The target is an ImmA/IrrE family metallo-endopeptidase from Anaerotignum.

Target sequence: MVENIVEKYGTRNPIRIARDMGIQIMYEPLGVINGYFTTMCRQKQIHINSDLDERRMLFTIAHELGHAVLHPNENTPFLKSTLLSVNKLEKEANLFAVKLMISDEDLEIFKENTTQQLACIYGLPEELIELRLRGRFRFNK

Starting nanobody (VHH), numbered sequentially along the chain: QVQLVESGGGLVQAGGSLRLSCAASGSLSSINALGWYRQAPGKQRELVAAILSFGLPVYADSVKGRFTLSRDNAKNTVYLQMNSLKPEDTAVYYCNVGRKGEYWGQGTQVTVSS

Predicted starting complex, target first:
């Protein structure tokens, strides 16, 4: 899924992918909410908290892009500042985002780095790094 | 297949500048991530700077603000601009494109004299 999108659009940058998919990105103050995906009058929109730093903003866009791709007809919850969820749809969007942002090439570059060091590099909770690493082992057979 | 050649090293006085190059055969559009590493004698190889596959550059704390990554896709080349060099930056510098196998070049020596 993620790799088909990367091949189609020639990039892993979630802003460029959203643009090429015709999804509008709206930046606005959202308080404790990082972002959300919605469709209004046939216009797909990703709304991003304007107070986020760059790495959190990019992850949030990737997460909401996951909803646009995987859950186009679902009303999905707002992404909260913790980034962690037990909700199935949110877990799927998080998996989409970490697979998009952390490629196999990235993991090879960082093969001597710890999970904690990767969390610092990407600006993500260690649990999301672990989610990405678990998927690699399952898909590398 | 991708082959990597590092160049641009040399001897420079502290406070000086060097620009390292990592040239890849093939298209850089197929290389979305690249890391610069360095290894000083008797030390482990350490990450200095990288371009993450979604496009964001990252830097080790020891070089942040002094080193800058850039790329020239037409030449299939990634550059590491190193400013305000310190003797502690003395090392062999290597680039890596994150492919399985051993795609480390021979490296380029950077020596910073005090």
């Amino acid at each position: 899924m993620v790799e088909n999108i990367v091949e189609k659009y020639g990039t892993r940058n979630p802003i460029r992918i959203a643009r090429d998919m015709g999804i509008q990105i709206m930046y606005e103050p959202l308080g404790v909410i990082n972002g959300y995906f919605t469709t209004m009058c046939r216009q797909k929109q990703i709304h991003i908290n304007s107070d986020l730093d760059e790495r959190r903003m990019l992850f949030t866009i990737a997460h909401e892009l996951g909803h646009a791709v995987l859950h186009p007809n679902e009303n999905t919850p707002f992404l909260k500042s913790t980034l962690l969820s037990v909700n199935k749809l949110e877990k799927e969007a998080n998996l989409f985002a970490v697979k998009l942002m952390i490629s196999d090439e990235d993991l090879e570059i960082f093969k001597e780095n710890t999970t904690q060091q990767l969390a610092c590099i990407y600006g993500l909770p260690e649990e999301l790094i672990e989610l990405r690493l678990r998927g690699r082992f399952r898909f590398n057979k | 297949q991708v082959q990597l050649v590092e160049s641009g090293g040399g001897l420079v006085q502290a406070g000086g500048s060097l620009r390292l190059s990592c040239a890849a055969s093939g298209s850089l559009s197929s290389i979305n991530a690249l890391g610069w590493y360095r290894q000083a004698p008797g030390k482990q190889r350490e990450l200095v700077a990288a371009i993450l596959s979604f496009g964001l550059p990252v830097y080790a704390d020891s070089v942040k603000g002094r080193f800058t990554l850039s790329r020239d896709n037409a030449k299939n080349t990634v550059y590491l601009q190193m400013n305000s060099l310190k003797p502690e930056d003395t090392a062999v510098y290597y680039c890596n494109v994150g492919r399985k196998g051993e795609y480390w070049g021979q490296g380029t020596q950077v020596t910073v004299s005090s």

All structures and binding outcomes described here are computed, and none has been measured.

## Variant 1: F54Y

The CDR2 mutation F54Y is predicted to impair binding severely relative to the starting design. Tyrosine lies against the same target residues as phenylalanine: R12, L58, M101 and Y122. The contacts therefore do not explain the loss, although the added hydroxyl may be hard to accommodate on this largely nonpolar patch.

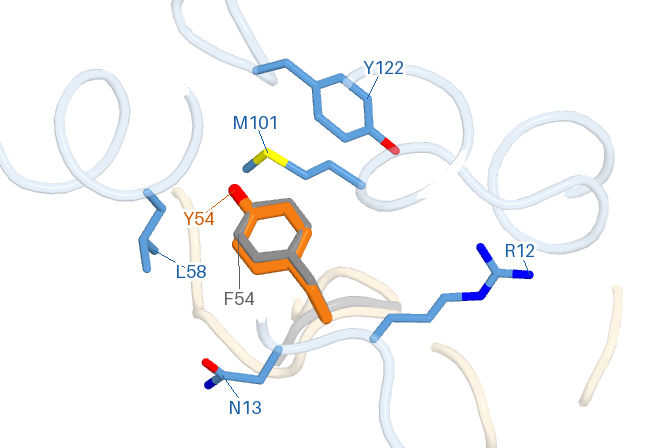
F54Y beside target R12, N13, L58, M101 and Y122, with the old side chain in gray, the new one in orange and target residues in blue. Only one of the repeated predictions is pictured each time, with dashes for its possible hydrogen bonds; some don't hold up in repeat predictions, and the text doesn't count them.

## Variant 2: F54V

With F54V, predicted affinity increases. Valine retains contact with target R12 and M101 but no longer reaches L58 or Y122. A gain despite less contact suggests that the site is tight for an aromatic ring and better suited to a compact side chain. F54V becomes the current lead.

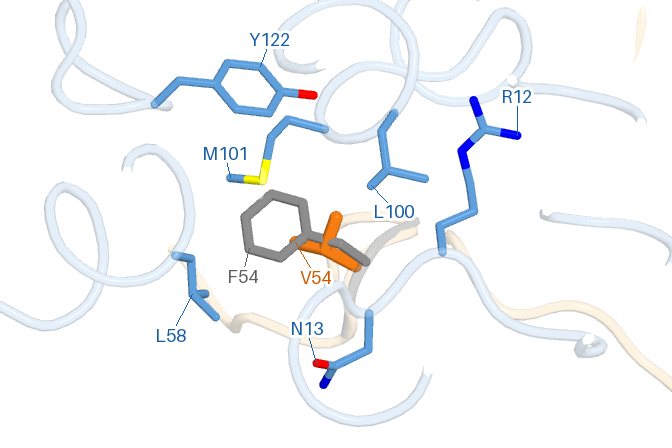
F54V with target R12, N13, L58, L100, M101 and Y122.

## Variant 3: K100Y

K100Y, in CDR3, underperforms the current lead in silico. The lysine sits near target R136, a pairing of like charges, while tyrosine finds no persistent partner on the target. Removing a potential repulsion might be expected to help, so these contacts leave the result unexplained.

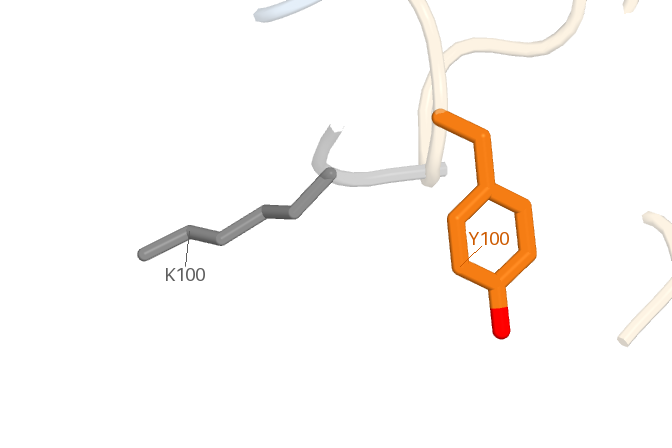
K100Y, with the old binder overlaid on the new pose and no target residue close enough to draw.

## Variant 4: R99N

Predicted affinity decreases when CDR3 carries R99N. Arginine only grazes target E108, and the shorter asparagine has no consistent contact at all. The loss may reflect a side chain that gives up a weak association with the glutamate and supplies nothing in exchange.

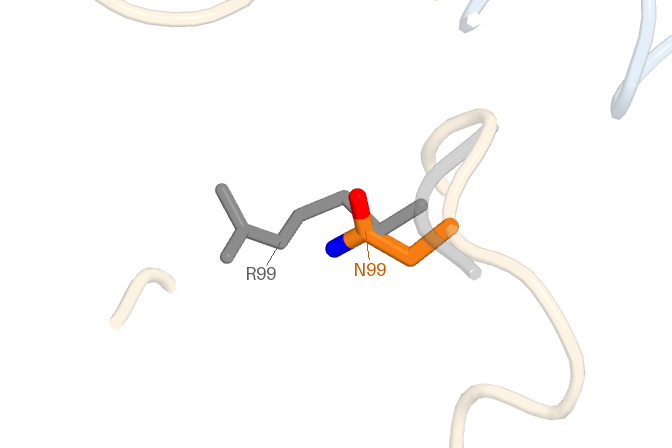
R99N, with no target residue close enough to draw.

## Variant 5: V54T

V54T leaves predicted affinity essentially unchanged. Threonine keeps valine's contact with target M101 and loses that with R12, while binder L47 gains contact with target I121. The two side chains have nearly the same shape, which suggests that size matters more here than strict hydrophobicity. The current lead retains valine.

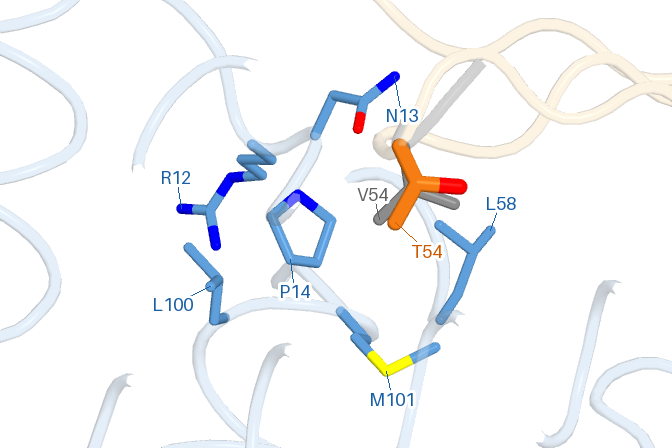
V54T with target R12, N13, P14, L58, L100 and M101.

## Variant 6: S53Y

The modelled interface deteriorates sharply with S53Y in CDR2. Serine hydrogen-bonds to target S103 and D106, and its backbone also bonds to D106. With tyrosine, the nanobody cannot be placed reliably, so no new contacts can be assigned. A bulky ring probably cannot fit where the small hydroxyl group makes these short-range bonds.

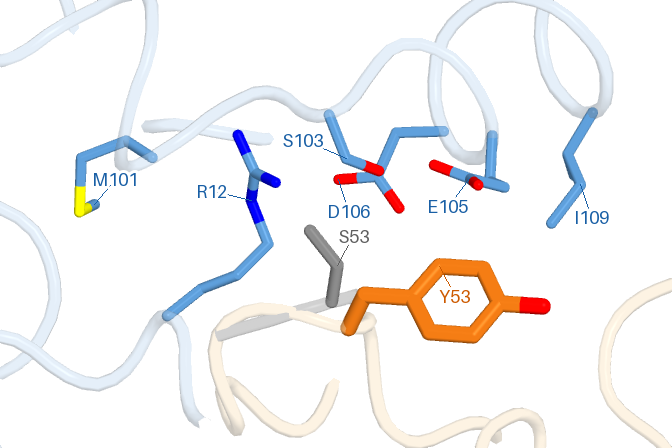
S53Y with target R12, M101, S103, E105, D106 and I109.

## Variant 7: L56F

L56F, also in CDR2, is computed to be neutral. Leucine rests against target E54 and R55, whereas phenylalanine contacts R55 and L58. This helical surface appears to accept either hydrophobic side chain, with one contact traded for another. The mutation is not carried forward.

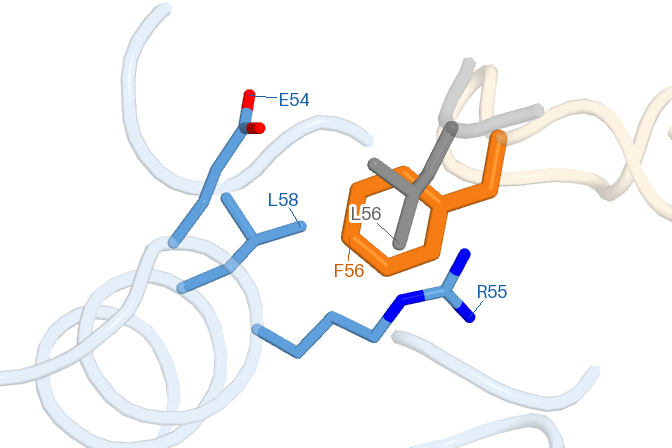
L56F with target E54, R55 and L58.

## Variant 8: S53R

S53R is computed to be strongly unfavorable. The serine's hydrogen bonds to target S103 and D106 give way to a complex with no dependable binding orientation. Arginine could in principle pair with D106, but the shared outcome with tyrosine suggests that there is too little room for a large side chain, whatever its charge.

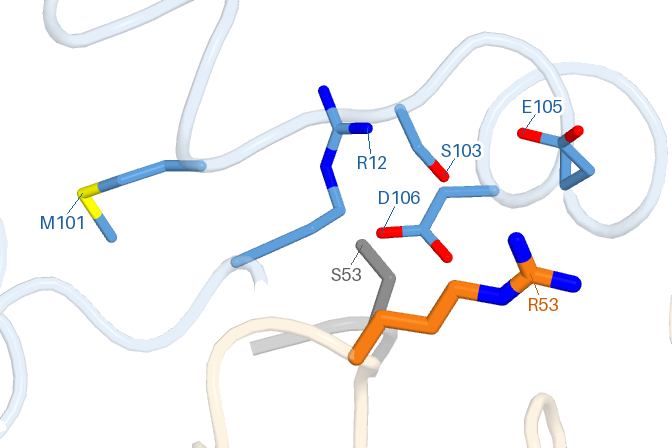
S53R with target R12, M101, S103, E105 and D106.

## Variant 9: G101K

The CDR3 mutation G101K performs on a par with the current lead in silico. Neither glycine nor lysine holds a lasting contact with the target. Elsewhere, binder I31 meets target G10 and T11, and the backbone of binder A33 hydrogen-bonds to target E105. These additions bring no net predicted benefit, and glycine stays.

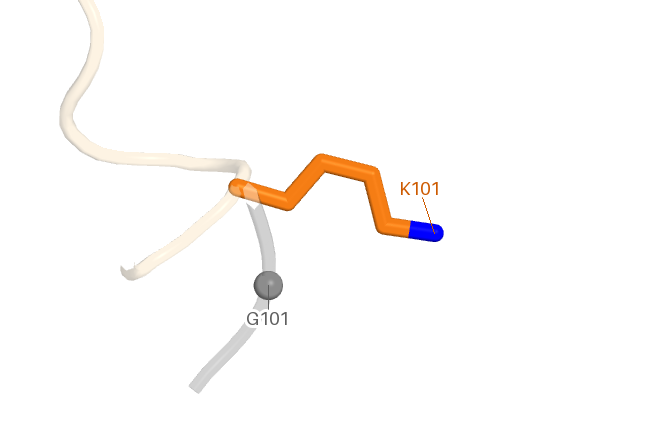
G101K, with no target residue close enough to draw.

## Variant 10: L34N

L34N in CDR1 is predicted to impair binding. Leucine makes marginal contact with target I109, and asparagine makes no stable contact. So small a difference is unlikely to be the whole explanation. This position usually faces the nanobody's core, where a polar amide could weaken support for the binding loops.

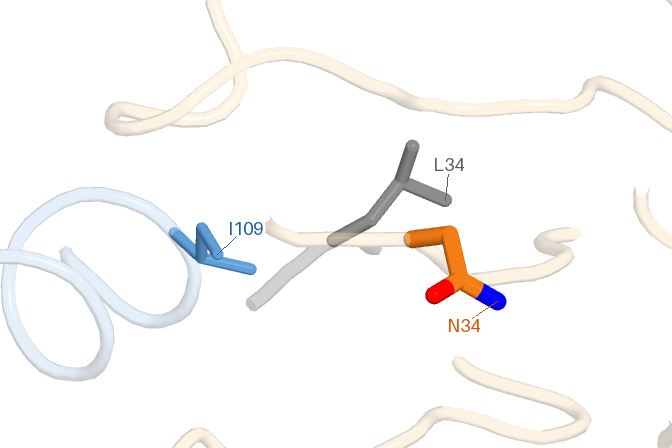
L34N with target I109.

## Variant 11: G98R

On introducing G98R into CDR3, the modelled interface deteriorates. Glycine lies at the edge of contact with target D104, E105, E108 and I109. Arginine presses against E105, E108 and I109, the nanobody shifts, and binder I31 reaches target V6. The acidic surface looks complementary to arginine, but no salt bridge appears, and the added bulk may displace the binder.

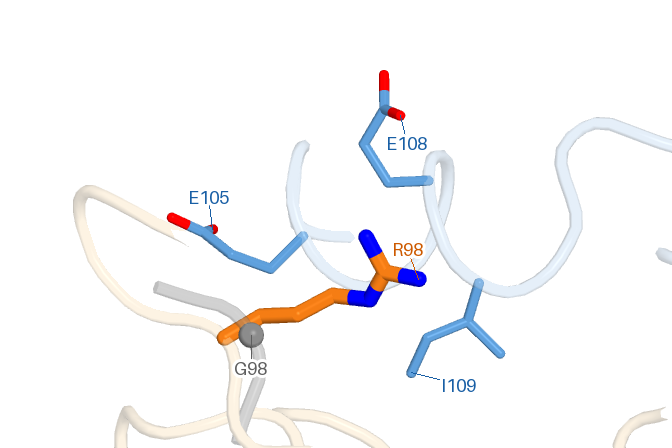
G98R with target E105, E108 and I109, the old binder overlaid on the new pose.

## Variant 12: R99H

R99H outperforms the current lead in silico. Where arginine only brushes target E108, histidine forms a hydrogen bond to it through the binder's backbone. Binder A33 also gains contact with target I109, binder L47 meets target I121, and binder Y37 hydrogen-bonds to target N113.

Because the new bond at position 99 comes from the main chain, histidine probably acts by favoring a loop conformation that seats the nanobody more closely. Shortening the side chain or removing its charge is evidently not enough, since asparagine does both. R99H joins F54V in the current lead.

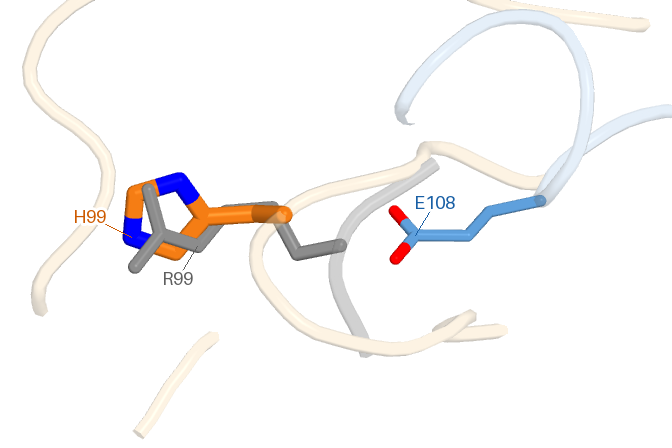
R99H with target E108.

## Variant 13: K100N

Predicted affinity decreases steeply with K100N. In the current lead, lysine lightly touches target E108, while asparagine has no regular partner. Binder A33 loses target I109, binder Y37 loses its hydrogen bond to target N113, and the salt bridge from binder R45 to target E112 disappears. Taken with K100Y, this suggests that lysine helps position CDR3 or complements the nearby acidic surface despite little direct contact.

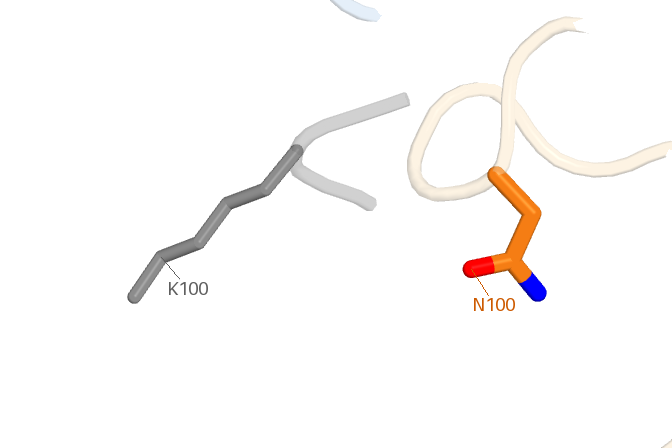
K100N, with the old binder overlaid on the new pose and no target residue close enough to draw.

## Variant 14: L52R

In CDR2, L52R is computed to be highly unfavorable. Leucine lies against the rings of target F110 and Y122. Arginine keeps these contacts, adds target I121 and hydrogen-bonds to its backbone. However, binder L47 loses I121, and binder L56 loses target R55 and L58. Placing a long, charged side chain on this hydrophobic patch probably costs more than the new bond returns.

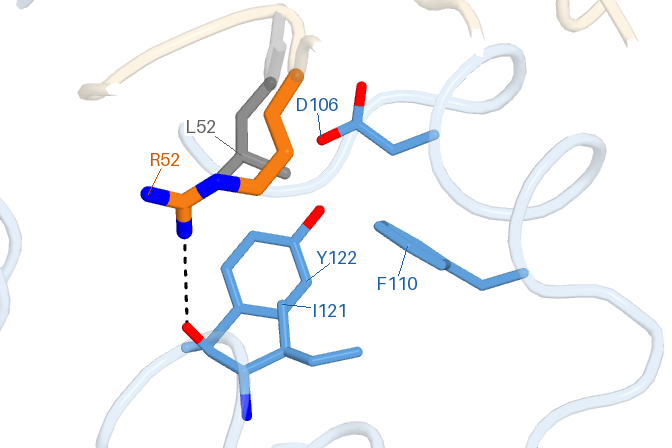
L52R with target D106, F110, I121 and Y122.

## Variant 15: G98R

G98R, now combined with H99, underperforms the current lead in silico by a wide margin. Glycine skims target E105, E108 and I109, whereas arginine lies firmly against the two glutamates. Binder L52 gains target D106, but binder A33 loses D106 and I109, and binder Y37 loses its hydrogen bond to the I109 backbone. Both backgrounds suggest that glycine leaves space needed for a close approach to this helix.

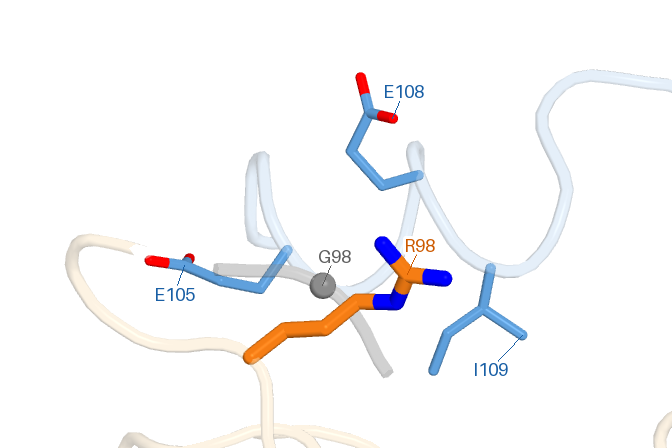
G98R with target E105, E108 and I109.

## Variant 16: N96W

The CDR3 mutation N96W is predicted to impair binding greatly. Asparagine both contacts target I109 and hydrogen-bonds to its backbone, while tryptophan preserves only the contact. Binder A33 separates from target D106 and I109, binder Y37 loses target N113, and binder E102 comes near the like-charged target E108.

New contacts from binder S30 to the target G10 backbone and from binder L52 to target D106 do not compensate. The large indole probably removes an anchoring bond and crowds its neighbors.

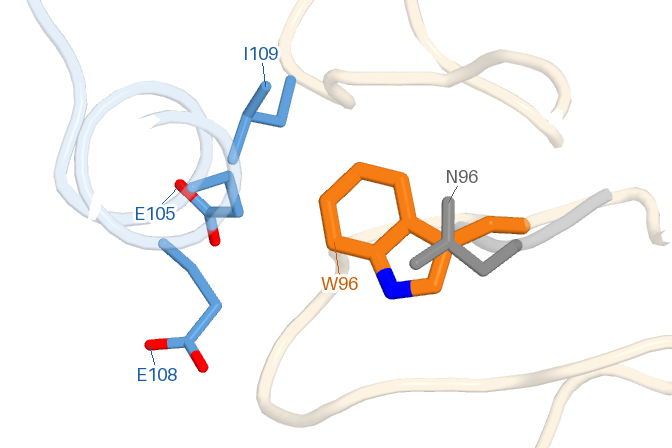
N96W with target E105, E108 and I109, the old binder overlaid on the new pose.

## Variant 17: L34I

Predicted affinity holds steady with L34I. Isoleucine, like leucine, makes only glancing contact with target I109. Set against L34N, this is consistent with a need for hydrophobic character more than for an exact shape. The current lead keeps leucine.

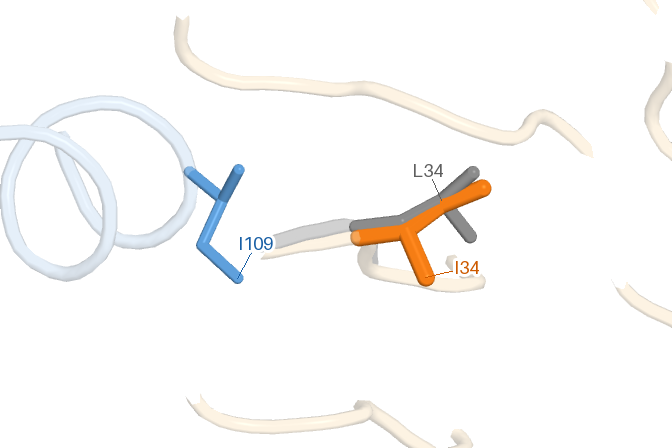
L34I with target I109.

## Variant 18: E102D

With E102D in CDR3, the modelled interface deteriorates markedly. Glutamate lies against target E108, whereas the shorter aspartate forms a salt bridge with target K111. Binder R45 loses its salt bridge to target E112, and binder A33 and L47 lose target I109 and I121, respectively. The new ion pair may draw CDR3 into an arrangement that loosens the rest of the interface.

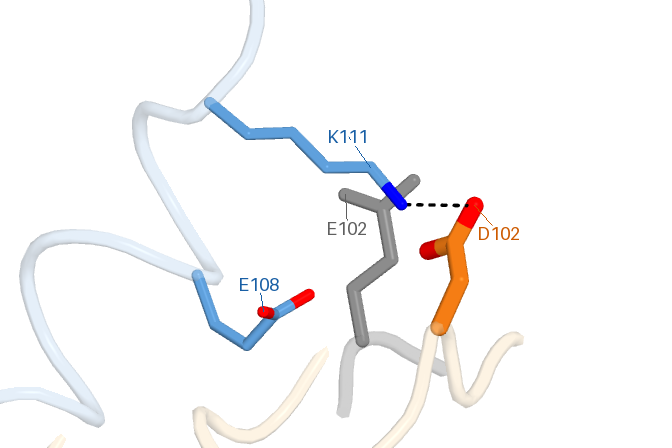
E102D with target E108 and K111.

## Final design

The best design carries F54V and R99H. It outperforms the starting nanobody in silico by a large margin, and its interface is predicted with confidence.

Final sequence: QVQLVESGGGLVQAGGSLRLSCAASGSLSSINALGWYRQAPGKQRELVAAILSVGLPVYADSVKGRFTLSRDNAKNTVYLQMNSLKPEDTAVYYCNVGHKGEYWGQGTQVTVSS

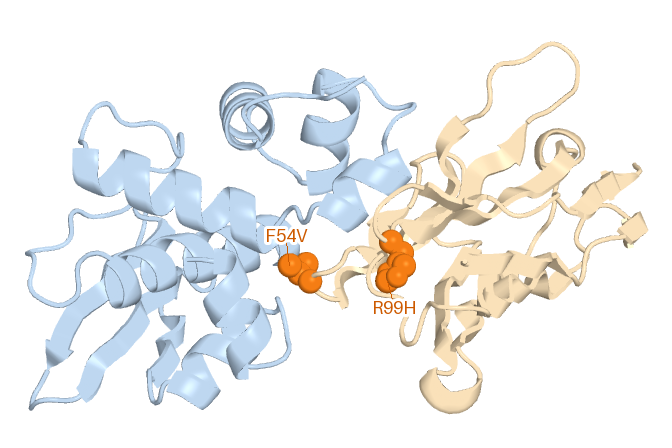
The final complex, with the target in pale blue, the binder in pale orange and the side chains that differ from the start as orange spheres.

## What the predictions favor

The predictions favor hydrophobic cover for target F110, I121 and Y122, supplied by binder L47, A50 and L52, and disfavor arginine at position 52. The adjacent CDR2 positions appear to need small side chains: serine at 53 to hydrogen-bond with target S103 and D106, and valine or threonine at 54, against target M101. Binder position 56 accepts leucine or phenylalanine beside target R55.

Along target E105 to N113, the models favor a close fit held by polar bonds. Binder Y37 and N96 bond to the I109 backbone, Y37 also bonds to N113, and the backbones of binder H99 and G101 bond to E108. Binder A33 lies against target E105, D106 and I109, while framework R45 and W104 engage target E112. Of the residues compared in CDR3, the preferred ones are N96, G98, H99, K100 and E102. Binder position 34 is best kept hydrophobic.

The predictions argue against bulky side chains at binder positions 53, 54, 96 and 98, and against replacing K100 or shortening E102. A new hydrogen bond or salt bridge is not expected to improve binding to this target when it comes at the expense of the surrounding fit.